# Fitting a helical minibinder to an RNase H family protein

A phenylalanine on a β-strand marked the binding site on this RNase H family protein from Lactobacillaceae, with other hydrophobic side chains and acidic loop residues nearby. All structures and outcomes described here were computed, not measured.

Target sequence: MIKLYTDAGINTNQNIAAISYYIDDNENQYEHSENVKSESNHYLEFLALKKALEYLKDKHSNDILLIFTDSKILYDSINKNYAKSFQNILDEIMALLKDYPDYFIKEIRDKQNNHAHMLVHKQIYSKYK

Starting 70-residue minibinder: DEEDEIDRKIEKITKRIRKLRQALKNIKERAKEQGSEISAMEIMIMDMDRRRLKKLKKKLRKLIRKMGDQ

Predicted complex (target, then binder):
Amino acid sequence: MIKLYTDAGINTNQNIAAISYYIDDNENQYEHSENVKSESNHYLEFLALKKALEYLKDKHSNDILLIFTDSKILYDSINKNYAKSFQNILDEIMALLKDYPDYFIKEIRDKQNNHAHMLVHKQIYSKYK
Amino acid sequence: DEEDEIDRKIEKITKRIRKLRQALKNIKERAKEQGSEISAMEIMIMDMDRRRLKKLKKKLRKLIRKMGDQ
């Protein structure tokens, strides 16, 4: 089972945005964060998942994928395969998910997403130095 | 405790899902390697395994919903 945690954040005062993902496949852990172009916080949640799935491409095909997000909009959009303002990036995400015959998404609380949160916070904070 | 029990059940169901998918894959690979069609018996086994997979995935979804609820 691949456990994937994603997060995104923006410091609106400094106009600094970042995304992160944390992956645990029971054998190894992978983590990543990067600064990204400032966008709406909702769009950045989709972008974080897209980048995580792009990283996973060709590495973990045909395994069970469990996605954790604290974004209700991302959770709802994937379950419905519909996103009014974010349909283009949702379509890219759904295309990447075709490699996973068994994928699941769970909406979690912020405190349950601590690792991905810390990666985003650290990424934003490091640029402020 | 209840959290450890949910995690054990998820691990157990995940292992069963992998076994069933491997069984389906093995039938397809045997037919390809031998240049033969899938037999009527193999079709019945595959249909049974697909129904079991559907039930297990539904059960796994319910367990995932409970995961981390405290």

The binder's first helix lay against target loop residues M1, I64 and P101, with salt bridges to target D63 and D102. Its second helix and tail loop covered the target's strand residues L66, F68, K106 and that phenylalanine, F104. Below, residues belong to the binder unless marked as the target's; each chain has its own I64.

## The first helix and the target loops

The first candidate was R18T+G68E. R18 had formed a salt bridge with target D63, and G68 a backbone hydrogen bond with target Q112. The pair was predicted to bind more weakly than the start, which remained the working design. No reliable pose emerged, so the missing arginine charge was only a plausible cause.

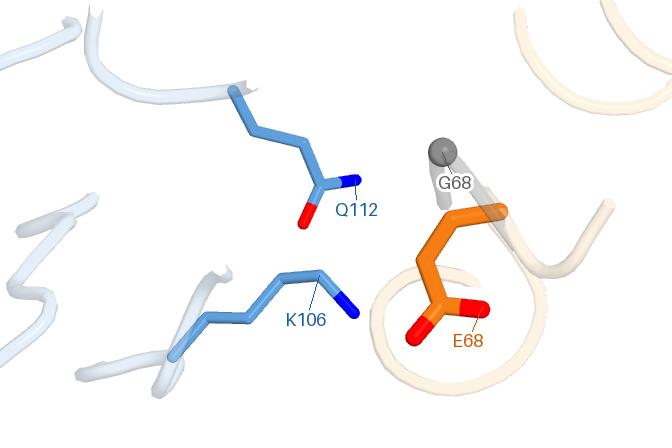
G68E overlaid on the earlier pose, with the old residue gray, the new one orange, and target K106 and Q112 blue. Each close-up shows one of several predicted models, with close polar atoms joined by dashes; the discussion ignores those that don't recur across predictions.

T14G+I17E replaced two residues resting on target I64, with T14 also reaching target M1. The calculation disfavored it and could not place it with confidence. Glycine may have loosened the helix, or glutamate may have suited its hydrophobic neighbor poorly.

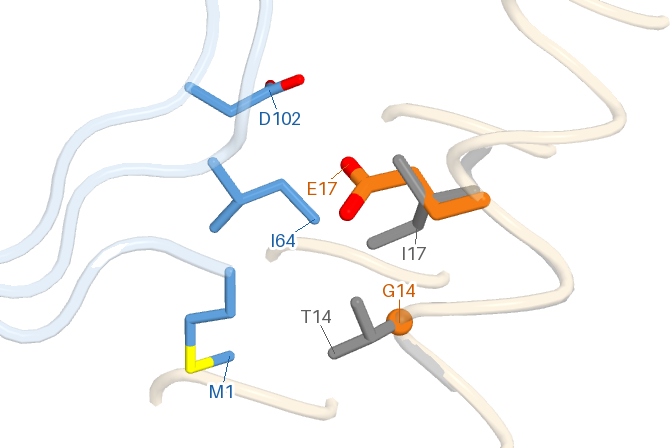
T14G and I17E overlaid on the earlier pose, near target M1, I64 and D102.

In R21V+L60M, the old arginine had touched target P101 and paired with target D102, while the leucine lay on target F104. Predicted binding was about the same, and neither mutation was kept. V21 and M60 preserved the packing, and K57 gained contact with target F104. The lost salt bridge was apparently dispensable or compensated for.

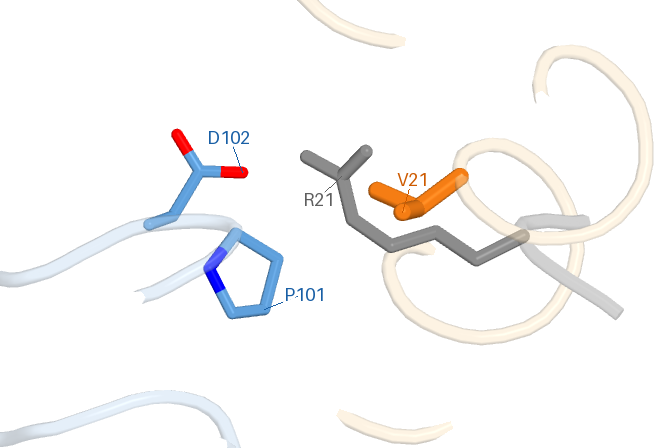
R21V beside target P101 and D102.

T14A+K25R changed the threonine against target M1 and I64 and a lysine with no lasting target contact. This candidate was predicted to bind far more tightly and became the working design. A14 only grazed those residues, R25 stayed uninvolved, and K57 reached target F104. Small, helix-favoring alanine may have helped the helix settle, although neither mutation was tested alone.

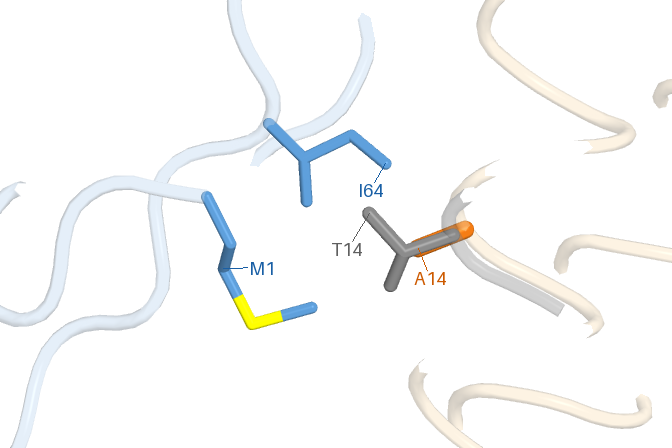
T14A beside target M1 and I64.

Next came I17Y+K66L, where I17 had rested on target I64 and K66 had brushed target K106. It was strongly disfavored by the calculation. Y17 kept that packing and both touched and hydrogen-bonded to target D102, while L66 made no consistent contact. The added contacts did not explain the decline; perhaps the ring was too bulky.

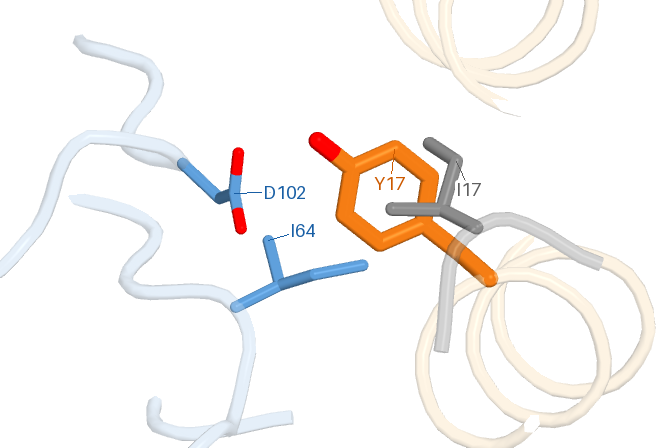
I17Y with target I64 and D102.

## The tail loop and the helical contacts

K15N+D69P altered a first-helix lysine without a steady partner and a tail aspartate salt-bridged to target K106. The calculation favored the pair, and both joined the working design. N15 remained uninvolved and P69 just brushed target Q112. G68 lost its hydrogen bond, but Q70 gained one to target K3 and settled on target F68. Proline restricts the backbone and may have redirected the tail.

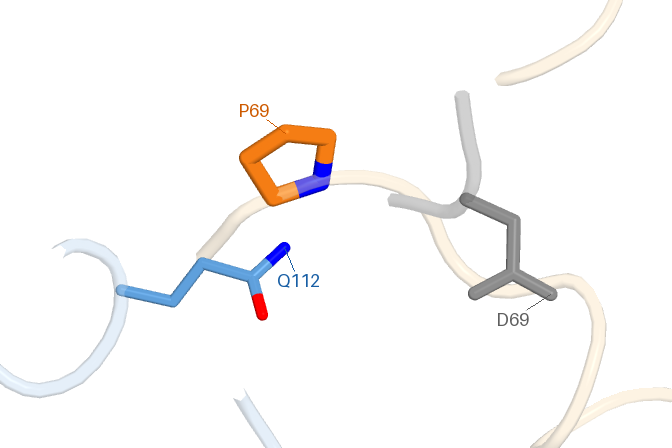
D69P near target Q112, with the old binder overlaid on the new pose.

Before A14K+Q70L, A14 had lightly touched target M1 and I64, while Q70 had hydrogen-bonded to target K3 and lain against target Y5 and F68. Much weaker binding was predicted, with no dependable pose. Lysine may have crowded the hydrophobic patch, and leucine's side chain could not supply glutamine's hydrogen bond.

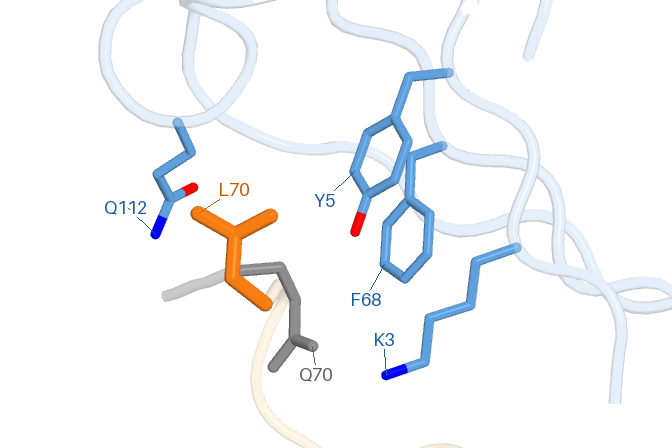
Q70L among target K3, Y5, F68 and Q112.

R21H+R61L exchanged the arginine at target P101 and D102 and a second-helix arginine lying on target F104. The calculation heavily disfavored this candidate. H21 touched both loop residues, with a hydrogen bond replacing the salt bridge, and L61 still met the ring. Q70 lost its contacts with target K3 and F68, which may have contributed, as may the reduced positive charge.

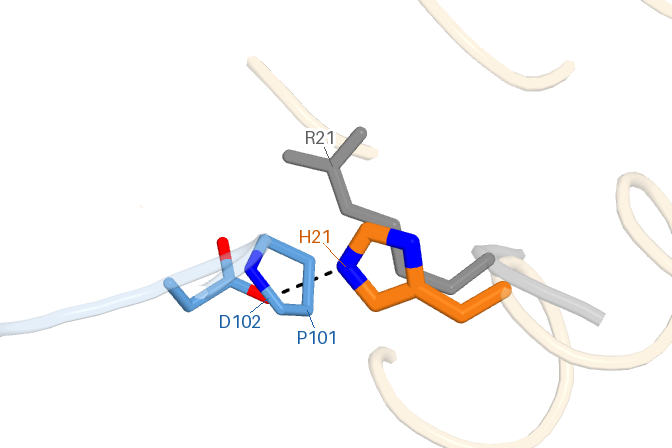
R21H beside target P101 and D102.

R18A+Q70N shortened the salt-bridge partner of target D63 and the glutamine at target K3, Y5 and F68. It was predicted to bind far more weakly, and its placement was uncertain. Both candidates lacking R18 had now fared poorly, suggesting that its salt bridge mattered, though each carried another mutation.

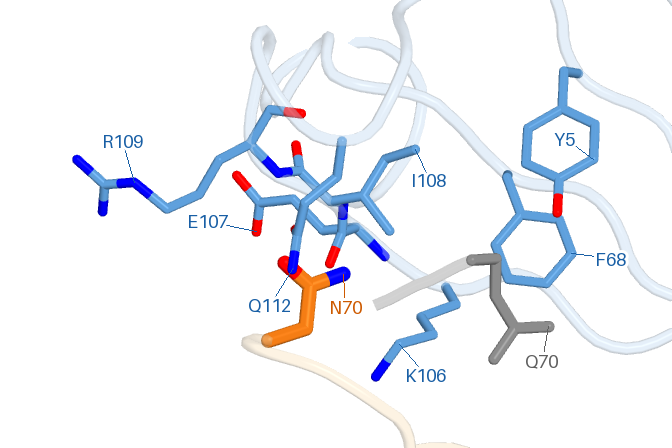
Q70N overlaid on the earlier pose, near target Y5, F68, K106 and Q112.

R21Q+R61S put neutral polar residues in place of the arginines at target P101 and D102 and at target F104. Weaker binding was predicted. Q21 touched and hydrogen-bonded to target D102 but left target P101, while S61 still reached target F104. Lost charge or thinner packing could account for this.

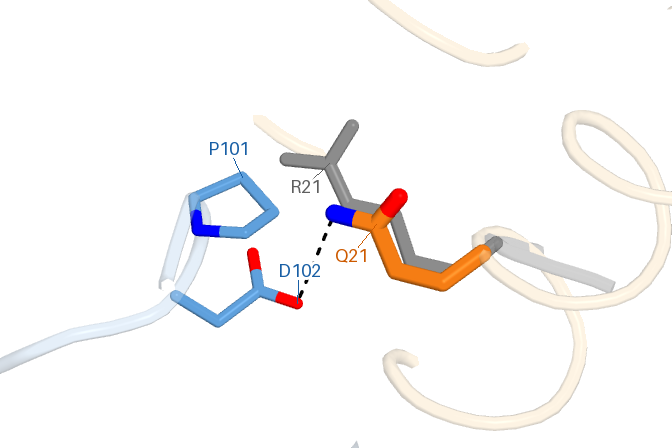
R21Q beside target P101 and D102.

R21H+I64N changed that same partner of target P101 and D102 along with binder I64, which had nestled against target L66, F104 and K106 and made a backbone hydrogen bond to the last. The candidate was sharply disfavored, and no trustworthy pose was found. A polar amide probably suited this hydrophobic surface badly, but R21H had already appeared in another large decline.

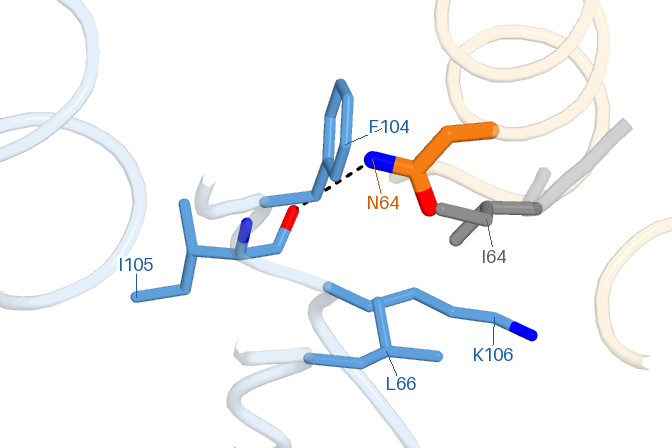
Binder I64N among target L66, F104, I105 and K106.

## The second helix, the tail and the target strands

L60F+G68E changed the leucine on target F104 and a glycine that by then had no steady partner. Tighter binding was predicted, making this the working design. F60 spanned target M1, I64 and F104, E68 hydrogen-bonded to target Q112, and P69 settled onto target Y5, F68 and K106. In exchange, binder I64 left target F104, and Q70 left target K3 and F68.

The larger ring plausibly filled space between strand and loops, though the tail may share the credit. G68E had also been in the disfavored first candidate, a reminder that a pair's outcome need not describe both members.

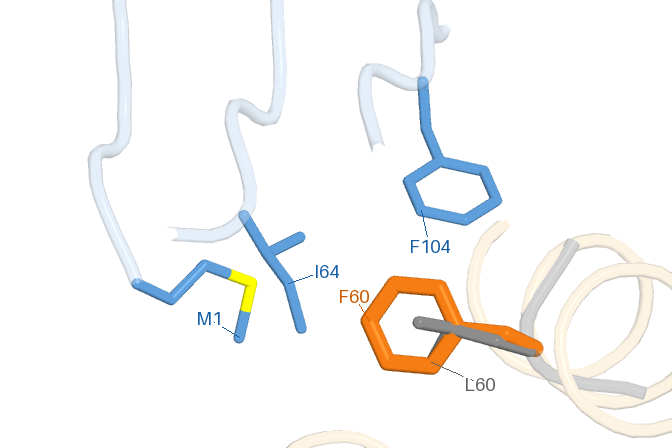
L60F among target M1, I64 and F104.

R21Y+K57R changed both salt-bridge partners of target D102. R21 had also touched target P101, while K57 had hydrogen-bonded to that proline's backbone and leaned on target F104. The calculation disfavored the pair by a wide margin. Y21 hydrogen-bonded to target D102; R57 kept its salt bridge but lost the backbone bond. F60 also slipped from target I64, suggesting that the bulkier groups shifted the fit.

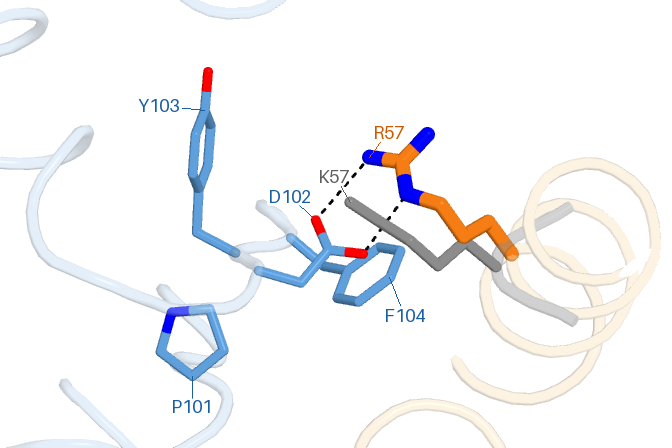
K57R beside target P101, D102, Y103 and F104.

K57R+I64L combined the same lysine mutation with a change to the isoleucine on target L66 and K106. This candidate was predicted to bind much more weakly. L64 retained those contacts, but R57 again lacked the bond to target P101. F60 lost target I64, M67 lost target L66, and Q70 lost a backbone hydrogen bond to target Y5. Even conservative substitutions seemed able to unsettle their neighbors.

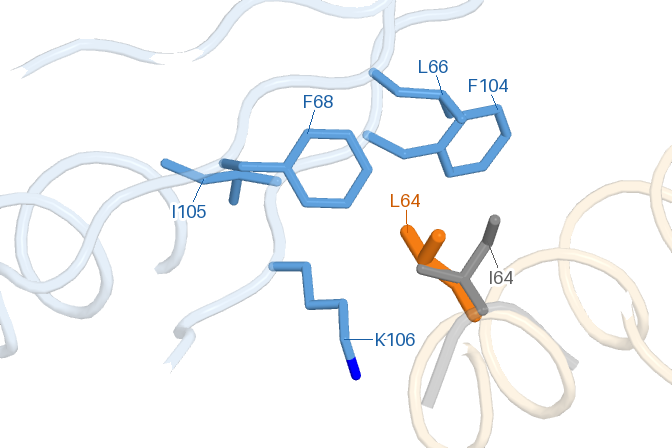
Binder I64L among target L66, F68, F104 and K106.

In E11D+F60W, the first-helix glutamate had only skimmed target M1 and N26, whereas F60 had bridged target M1, I64 and F104. The result was strongly disfavored. D11 still grazed target M1, but W60 lost target F104, which binder I64 regained, and P69 left target K106. Tryptophan may have been too large to sit as phenylalanine had.

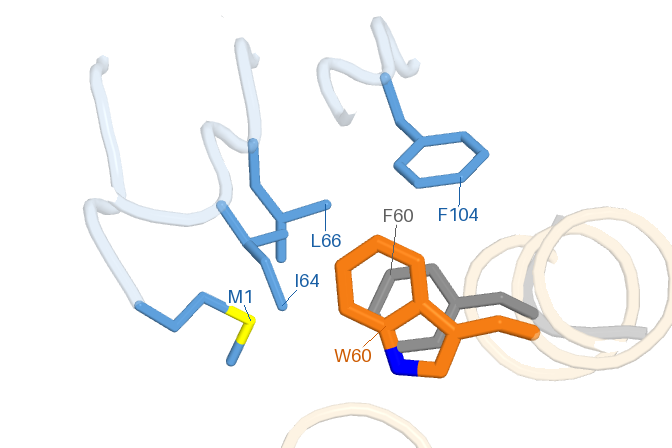
F60W among target M1, I64, L66 and F104.

R21Y+F60Y put tyrosines in place of the arginine at target P101 and D102 and the ring at target M1, I64 and F104. Predicted binding was far weaker, without a credible pose. Burying a hydroxyl at position 60 could be costly, although R21Y might equally have been responsible.

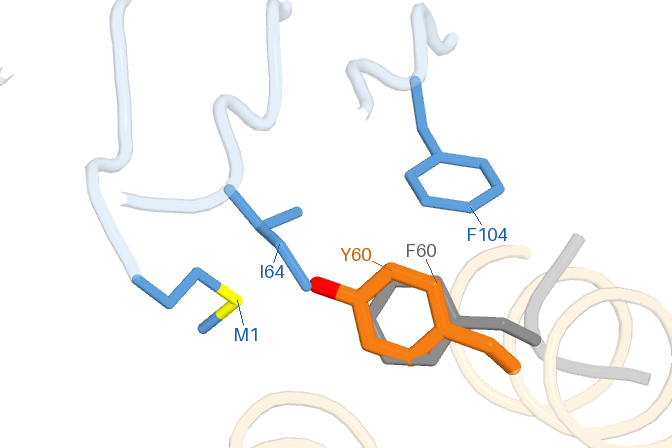
F60Y among target M1, I64 and F104.

K57R+P69V replaced the lysine at target P101, D102 and F104 and the proline against target Y5, F68, K106, I108 and Q112. The calculation strongly disfavored it. V69 kept those neighbors and added a backbone hydrogen bond to target Q112, while E68 lost its own bond there and R57 retained only its salt bridge. Every K57R candidate lost the bond to target P101 and fell steeply, implicating that mutation without isolating it.

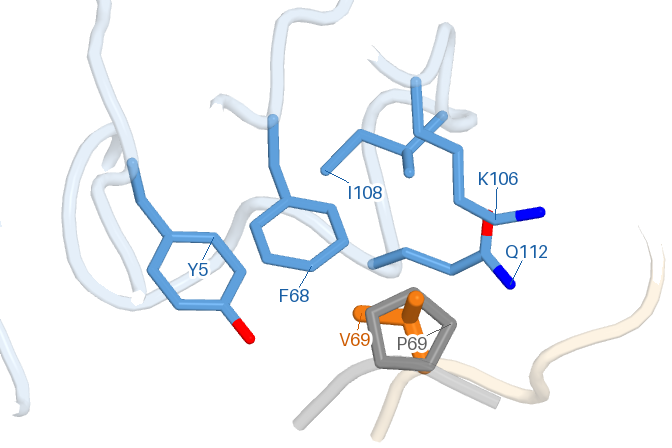
P69V among target Y5, F68, K106, I108 and Q112.

## The whole interface

The best design carried T14A+K15N+K25R+L60F+G68E+D69P. It was predicted to bind far more tightly than the start, with a confidently modelled interface.

Final sequence: DEEDEIDRKIEKIANRIRKLRQALRNIKERAKEQGSEISAMEIMIMDMDRRRLKKLKKKFRKLIRKMEPQ

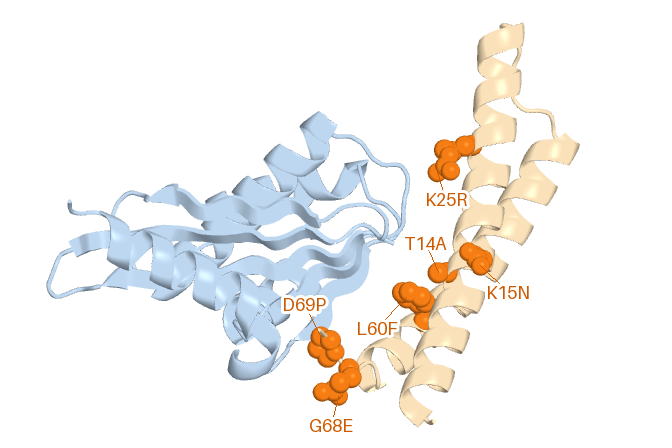
The final complex, with the target pale blue, the binder pale orange and side chains that differ from the start as orange spheres.

The predictions favored a closely fitted hydrophobic center: I17 on target I64, F60 across target M1, I64 and F104, R61 on target F104, and binder I64 and M67 on target L66. Around it, they favored R18 opposite target D63 and lysine at 57, reaching both target D102 and the backbone of target P101. R21 also paired with target D102, though valine was tolerated there alongside L60M. Positions 64, 65 and 67 made backbone hydrogen bonds to target K106, and the preferred tail placed P69 on target Y5 and F68, with E68 bonding to target Q112 and Q70 to target Y5.

Because mutations came in pairs, the warnings remain inferences. The predictions favored alanine over glycine or lysine at 14, and argued against removing R18 or R61, glutamate or tyrosine at 17, aromatic rings at 21, arginine at 57, tryptophan or tyrosine at 60, and asparagine or leucine at 64 or 70.